Fitting a helical minibinder around a tryptophan

A tryptophan lay at the heart of the site on the target, a bacterial carboxymuconolactone decarboxylase family protein. Around it stretched a mostly helical surface, nonpolar in the middle and charged at the edges. The binder was a three-helix protein of 83 residues. All structures and outcomes here were predicted by computer, and none was measured.

Target sequence: MTPAAPGRPDQPLQVGGGRTSIGDVAPKLAELTDDVLFADVWNREGLAARDRSLITVAALVAGGDAQQLRFHLGRAVENGVEPSELIEAITHLAFYTGWPKAMTAIGVAREVLADDER

Starting binder: SLYAMAEKAMEKWRESGAGVNPTLEEVKEQIRDVKAFKREAEKLLRKAEADGDEEAAFEYEQIASNFEDDLAEYRAKRAELEQ

The predicted pose of the binder on its target:
Amino acid sequence: MTPAAPGRPDQPLQVGGGRTSIGDVAPKLAELTDDVLFADVWNREGLAARDRSLITVAALVAGGDAQQLRFHLGRAVENGVEPSELIEAITHLAFYTGWPKAMTAIGVAREVLADDER
Amino acid sequence: SLYAMAEKAMEKWRESGAGVNPTLEEVKEQIRDVKAFKREAEKLLRKAEADGDEEAAFEYEQIASNFEDDLAEYRAKRAELEQ
């Protein structure tokens, strides 16, 4: 399946969600991921989607999770974060999460920015 | 400034094309960068202490400590790549 419909607040499915990743192995976890996390939590009042993307990127940088970071850097752009703001965020985080993880994140961000430049 | 040094290093790393799997030479370069950052943080710490600026001293002490942890992590990676 090509990417799901754009991530409007009331959309039930998102690209890179549970069903496309693990639906064949863990259908209940996929359901919770898609229907609770992406369709509900991400759309909850009280924190804008842009801010949710920034804190999600921060957590993934700190954890060193390059695969999920690729997805969430793209989602952050879709949610209104500029690519330059993502670089600034990673630069800021180098002082808190550590330079090795920040340098890994810069490598991932370069891949994401190169895709955006096509 | 420390931020300016950090920003230049980030740009260098991004332009180099290094990804999640840095080479031995890239790890050595990162060690050199972080050593310079730590020295600058320690200089700023000494100035903050001399000025009686307890908040700044606390912050620079933590930053310098974090860079020392970073050096330990990079040195372990360097040793791994040298095997």

Each round made its swaps in the template, the best design up to that point, and was judged against it. Swaps always name binder positions, and the residues they touch belong to the target.

Round 1 tried L2R + F37M. The binder's Leu2, in helix 1, rested on the target's Phe95, and Phe37, in helix 2, lay against Trp99. The result was a predicted loss. Met37 still reached Trp99, but Arg2 found no stable partner, and the binder's Tyr3 lost touch with Glu88 and Thr91. The start of helix 1 had apparently loosened.

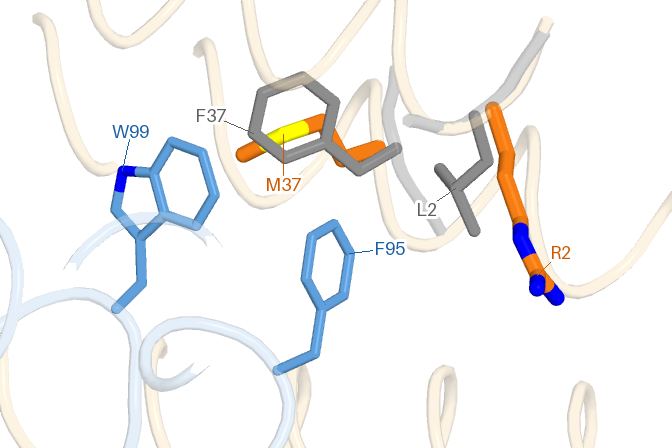
L2R + F37M beside the target's Phe95 and Trp99, with old side chains in gray, new ones in orange and target residues in blue. Only one of the repeated predictions is pictured each time, with dashes for its possible hydrogen bonds; the text counts only contacts that most of the models share.

Round 2 combined Y3E + F37L. Tyr3, in helix 1, had hydrogen bonded to Glu88 and leaned on Thr91, while Phe37 met Trp99. Predicted binding fell. Leu37 kept the tryptophan contact, but Glu3 only grazed Phe95. A carboxylate was probably a poor substitute for a ring and hydroxyl next to an acidic target residue.

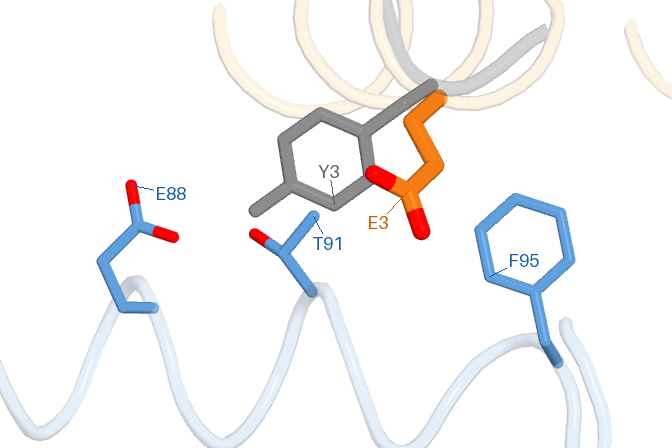
Y3E with the target's Glu88, Thr91 and Phe95.

In round 3, Y3D + G17S replaced the same tyrosine and a loop glycine that brushed Arg110. This gave a predicted loss. The binder could not be placed reliably, so its new contacts were unknown, though Asp3 may have shared the drawbacks of Glu3.

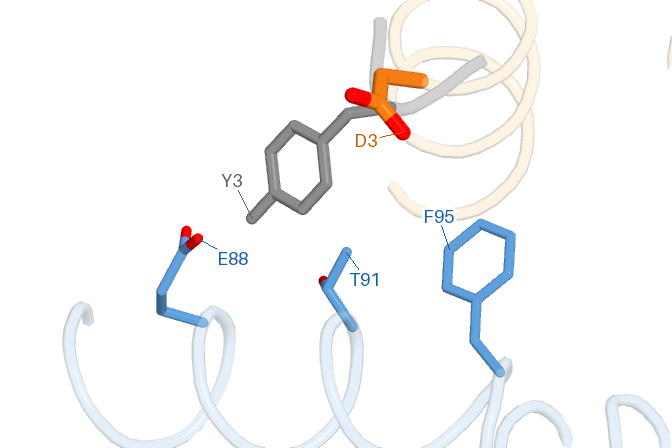
Y3D near the target's Glu88, Thr91 and Phe95.

Round 4 made S16Q + D70E. Ser16, in helix 1, scarcely met Arg110. Asp70, in helix 3, nestled against Gly98, Trp99 and Pro100 and hydrogen bonded to the Trp99 backbone. The predicted loss was large, and no dependable arrangement emerged. Glutamate keeps the charge but adds a methylene, which may have overshot a closely spaced backbone contact.

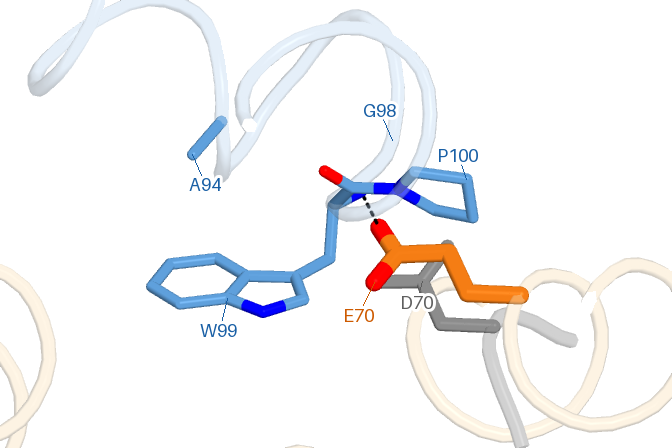
D70E among the target's Ala94, Gly98, Trp99 and Pro100.

Round 5 tested M10A + V20I. Met10, in helix 1, spread across Ile90, Thr91, Trp99, Met103 and Ile106, and Val20, in the loop, touched Thr104. A predicted loss followed, with the binder's position uncertain. Alanine may have been too small to cover that nonpolar patch.

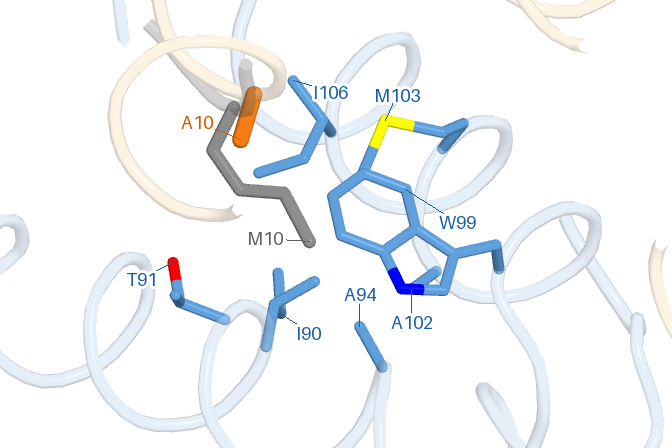
M10A facing the target's Ile90, Thr91, Trp99, Met103 and Ile106.

Round 6 paired M10V + A18G, changing that broadly packed methionine and a loop alanine that skimmed Gly107 and Arg110. The pair brought a predicted gain and became the template. Val10 sat against Thr91, Trp99 and Ile106. Gly18 itself made little contact, but neighboring Gly17 acquired a backbone hydrogen bond to Arg110. Compact packing, a more pliable loop or both could have helped.

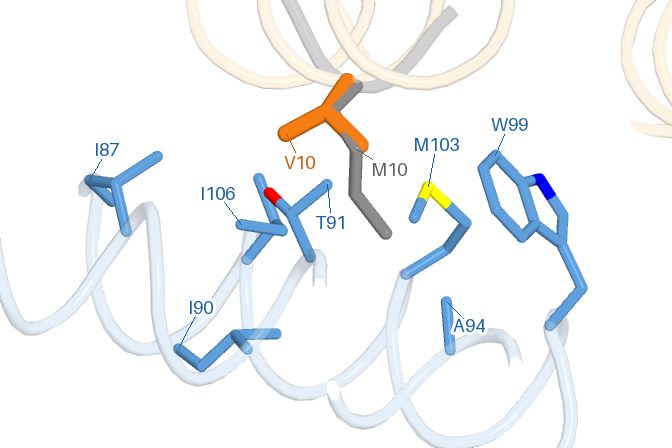
M10V with the target's Thr91, Trp99, Met103 and Ile106.

Round 7 introduced A6W + F37D. Ala6, in helix 1, was tucked against Phe95 and Trp99, and Phe37 also bordered Trp99. Predicted binding dropped sharply, and the model settled on no clear complex. A bulky ring in an alanine's space and a charge beside the target's tryptophan were both plausible causes.

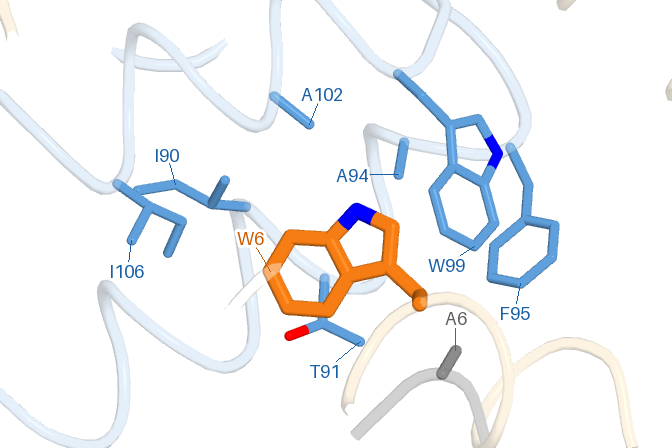
A6W beside the target's Ala94, Phe95 and Trp99.

In round 8, V34A + D70Q altered a helix 2 valine touching Trp99 and the aspartate bonded to its backbone. The outcome was a large predicted loss, without a trustworthy structure. Alanine offered less nonpolar surface, and glutamine was longer than aspartate and uncharged, so either could have weakened the hold on Trp99.

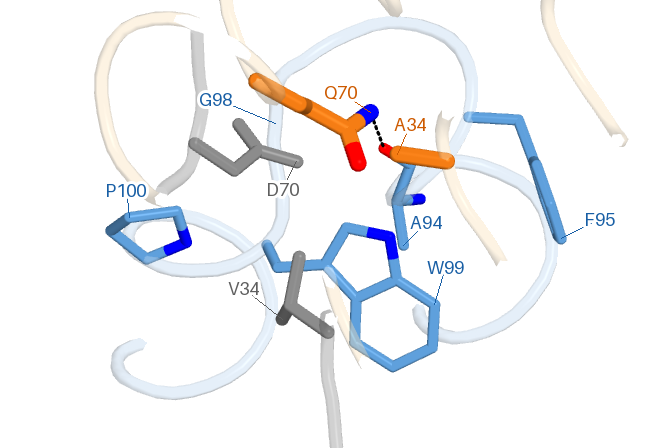
V34A + D70Q around the target's Gly98, Trp99 and Pro100.

Round 9 made V10T + E73Q. Val10 contacted Thr91, Trp99 and Ile106, and Glu73, in helix 3, lay on Pro100. The design showed a predicted loss. Gln73 stayed on Pro100, while Thr10 hydrogen bonded to Thr91 and reached Met103 but left Ile106. The new bond perhaps failed to repay the cost of placing a hydroxyl in nonpolar surroundings.

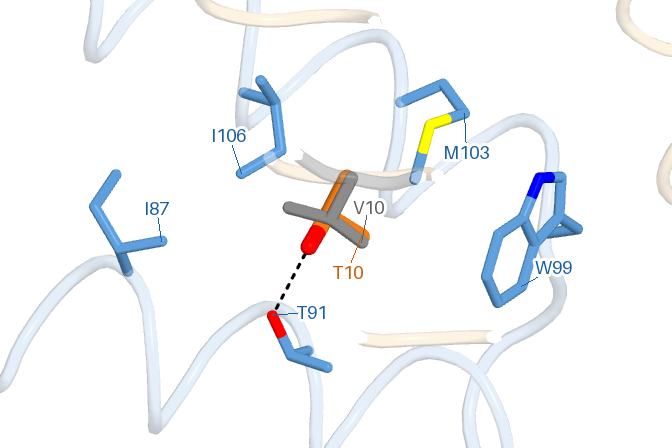
V10T with the target's Thr91, Trp99, Met103 and Ile106.

Round 10 tried G17Q + N66W. Gly17 bonded through its backbone to Arg110, and Asn66, in helix 3, bonded to the backbone of Phe95. A large predicted loss resulted, and the binder's placement was unresolved. The loop may have needed glycine's freedom, or tryptophan may have crowded the interface.

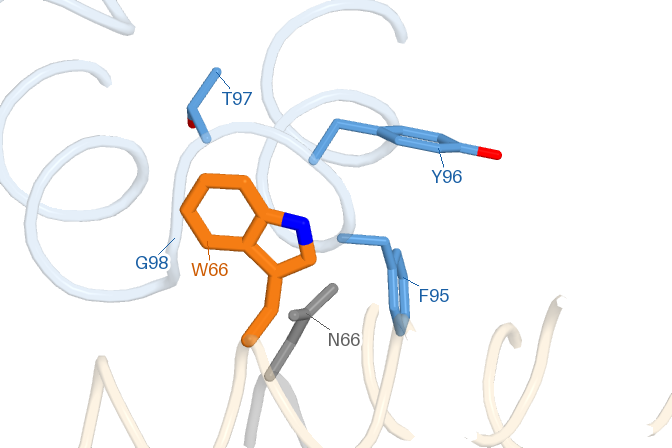
N66W near the target's Phe95, Tyr96, Thr97 and Gly98.

Round 11 brought in L2H + V34I, where Leu2 had covered Phe95 and Val34 had met Trp99. The predicted loss was severe, leaving no reliable contacts to inspect. Histidine, like arginine earlier, was more polar than leucine, but the extra bulk of Ile34 could also have mattered.

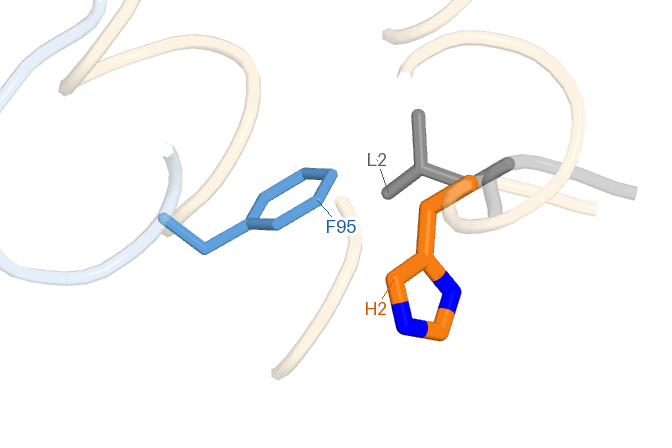
L2H next to the target's Phe95.

Round 12 used G17Q + N66S, again changing the residues bonded to Arg110 and the Phe95 backbone. It produced a large predicted loss and no credible fit. Since small and large replacements at 66 had fared alike, the shared Gln17 was a natural suspect, although both variants also lacked the asparagine.

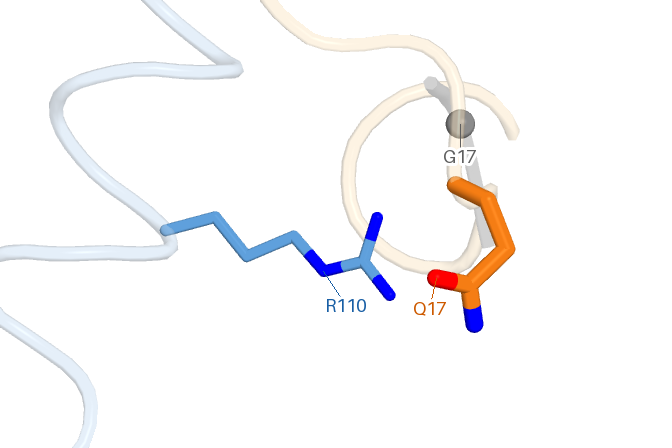
G17Q near the target's Arg110, with the variant overlaid on the earlier design's pose.

In round 13, S16Q + E73Q changed the serine at the fringe of Arg110 and the glutamate on Pro100. Predicted binding was essentially unchanged, and the template was kept. Gln16 had no lasting target contact, and Gln73 still lay on Pro100. This tolerance pointed toward D70E in round 4 and V10T in round 9 as the likelier sources of those losses.

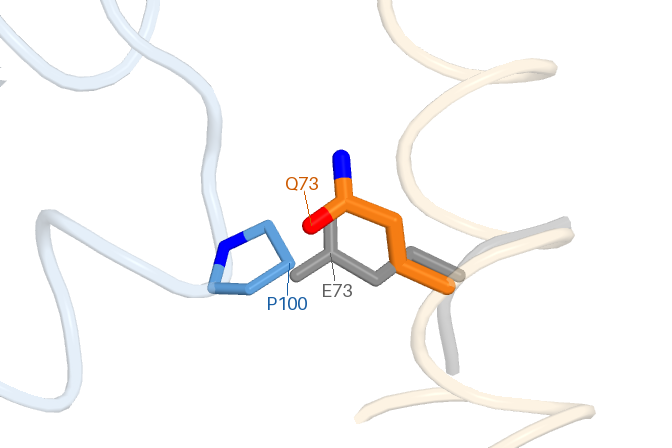
E73Q against the target's Pro100.

Round 14 made W13Y + R14I in helix 1. Trp13 had packed against Met103 and Ile106 and bonded to the Met103 backbone. Arg14 had touched Ile87 and Ile106, with a backbone hydrogen bond to Arg110. A predicted gain made this the new template. Tyr13 kept Met103, and Ile14 lay against Ile87, Ile106 and Arg110. The binder's Gly18 gained a backbone bond to Arg110 and its Phe67 reached Trp99, while its Gln30 and Asn66 gave up hydrogen bonds to Trp99 and Phe95, respectively. Isoleucine plausibly suited the nonpolar patch better than a positive charge near Arg110, though the two swaps were not separated.

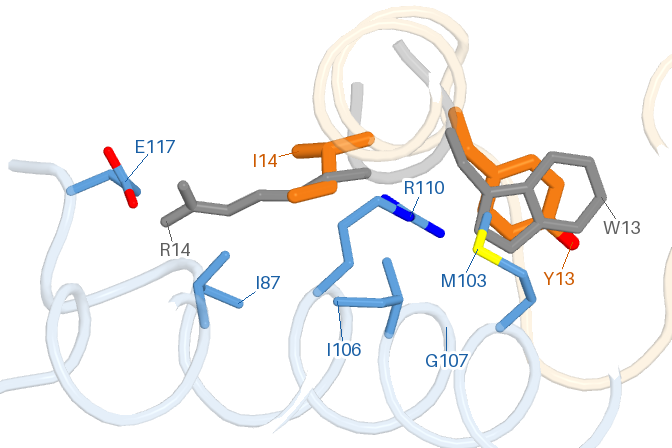
W13Y + R14I with the target's Ile87, Met103, Ile106 and Arg110.

Round 15 tested I14L + E73R, replacing the isoleucine on Ile87, Ile106 and Arg110 and the glutamate on Pro100. The pair incurred a predicted loss. Both new residues kept those partners, and Leu14 added a backbone bond to Arg110, but the binder's Gly17 and Gly18 lost theirs. Leucine's different branching may have shifted the loop, although the charge reversal at 73 could have contributed.

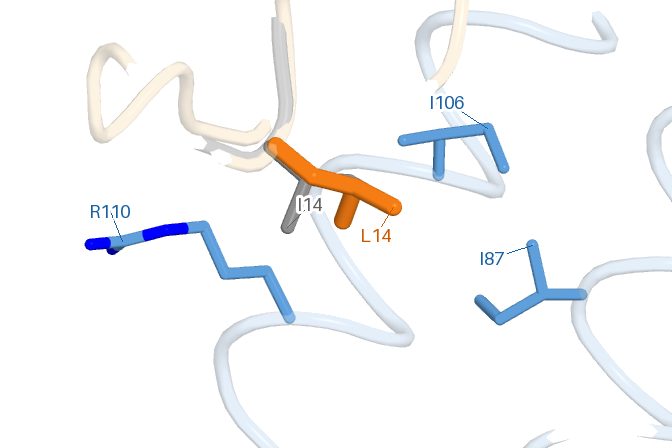
I14L against the target's Ile87, Ile106 and Arg110.

Round 16 combined V20A + F37D. Val20 by then rested on Val108, and Phe37 remained on Trp99. There was a steep predicted loss, with no well-defined complex. Asp37 had also appeared in round 7, strengthening the suspicion that a charge was unwelcome beside the tryptophan.

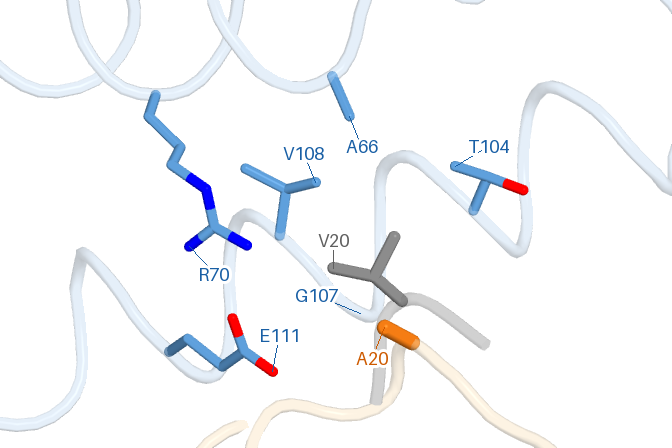
V20A near the target's Gly107, Val108 and Glu111, with the variant overlaid on the earlier design's pose.

Round 17 tried E7K + V20P. Glu7, in helix 1, sat close to the like-charged Glu88, and Val20 touched Val108. This yielded a predicted gain, and both swaps entered the template. Lys7 formed a salt bridge with Glu88, and Pro20 fitted against Gly107, Val108 and Glu111. Turning repulsion into attraction probably helped, and proline may have steadied the loop as it widened the contact.

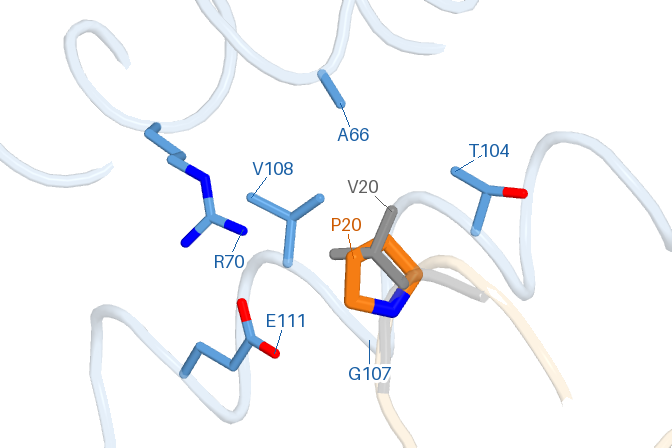
V20P with the target's Gly107, Val108 and Glu111.

Round 18 made I14Q + G19S. Ile14 packed against Ile87, Ile106 and Arg110, while Gly19, in the loop, lightly brushed Met103, Gly107, Arg110 and Glu111. The outcome was a predicted loss. Gln14 kept the isoleucines but lost Arg110, and Ser19 only skimmed Gly107 and Glu111. A polar amide likely matched this patch less well, and serine may have restricted the loop.

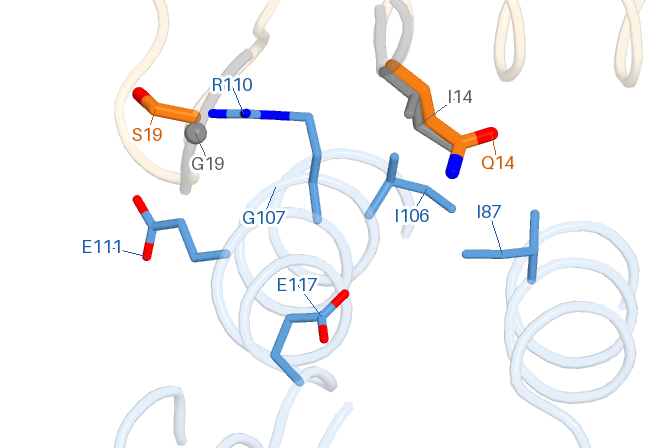
I14Q + G19S near the target's Ile87, Ile106, Gly107, Arg110 and Glu111.

Round 19 introduced A6N + F37N. Ala6 touched Phe95 and Trp99, and Phe37 flanked Trp99. The predicted loss was large. Both asparagines kept those contacts, Asn6 bonded to the Thr91 backbone, and the binder's Ala9 reached Trp99. However, its Tyr3 no longer packed on Glu88 or Phe95, and the Lys7 salt bridge disappeared. Polar groups against the aromatic rings seemed to have unsettled helix 1.

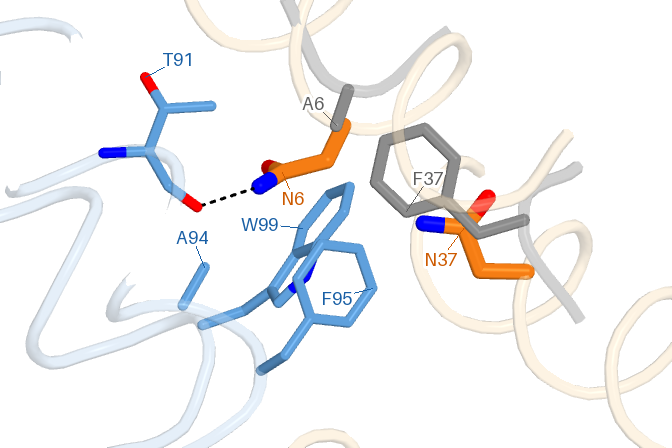
A6N + F37N around the target's Thr91, Ala94, Phe95 and Trp99.

The best design overall came from round 17 and carried E7K + M10V + W13Y + R14I + A18G + V20P. It showed a large predicted gain over the start, with a confidently modelled interface.

Final binder: SLYAMAKKAVEKYIESGGGPNPTLEEVKEQIRDVKAFKREAEKLLRKAEADGDEEAAFEYEQIASNFEDDLAEYRAKRAELEQ

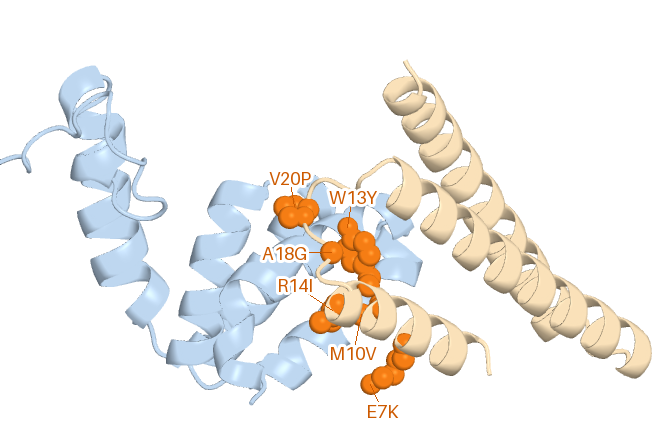
The final complex, with the target in pale blue, the binder in pale orange and side chains that differ from the start as orange spheres.

Because swaps came in pairs, preferences at single positions remained inferences. The predictions favored a nonpolar enclosure for the target's Trp99 and Phe95, built from the binder's Leu2, small Ala6, compact Val10, Val34, Phe37 and Phe67. They favored short Asp70 at the Trp99 backbone, where the binder's Tyr74 also bonded. The target's Glu88 was best served by Tyr3 and a positive Lys7, its Met103 by an aromatic residue at 13, and its Ile87 and Ile106 by branched, nonpolar Ile14. In the binder's loop, the preferred arrangement had Gly17 and Gly18 offering backbone to Arg110 and Pro20 resting on Val108. The predictions argued against acids facing Glu88, polar side chains at 2, 6, 10, 14 or 37, bulk at 6, longer residues at 70 and replacing the loop glycines.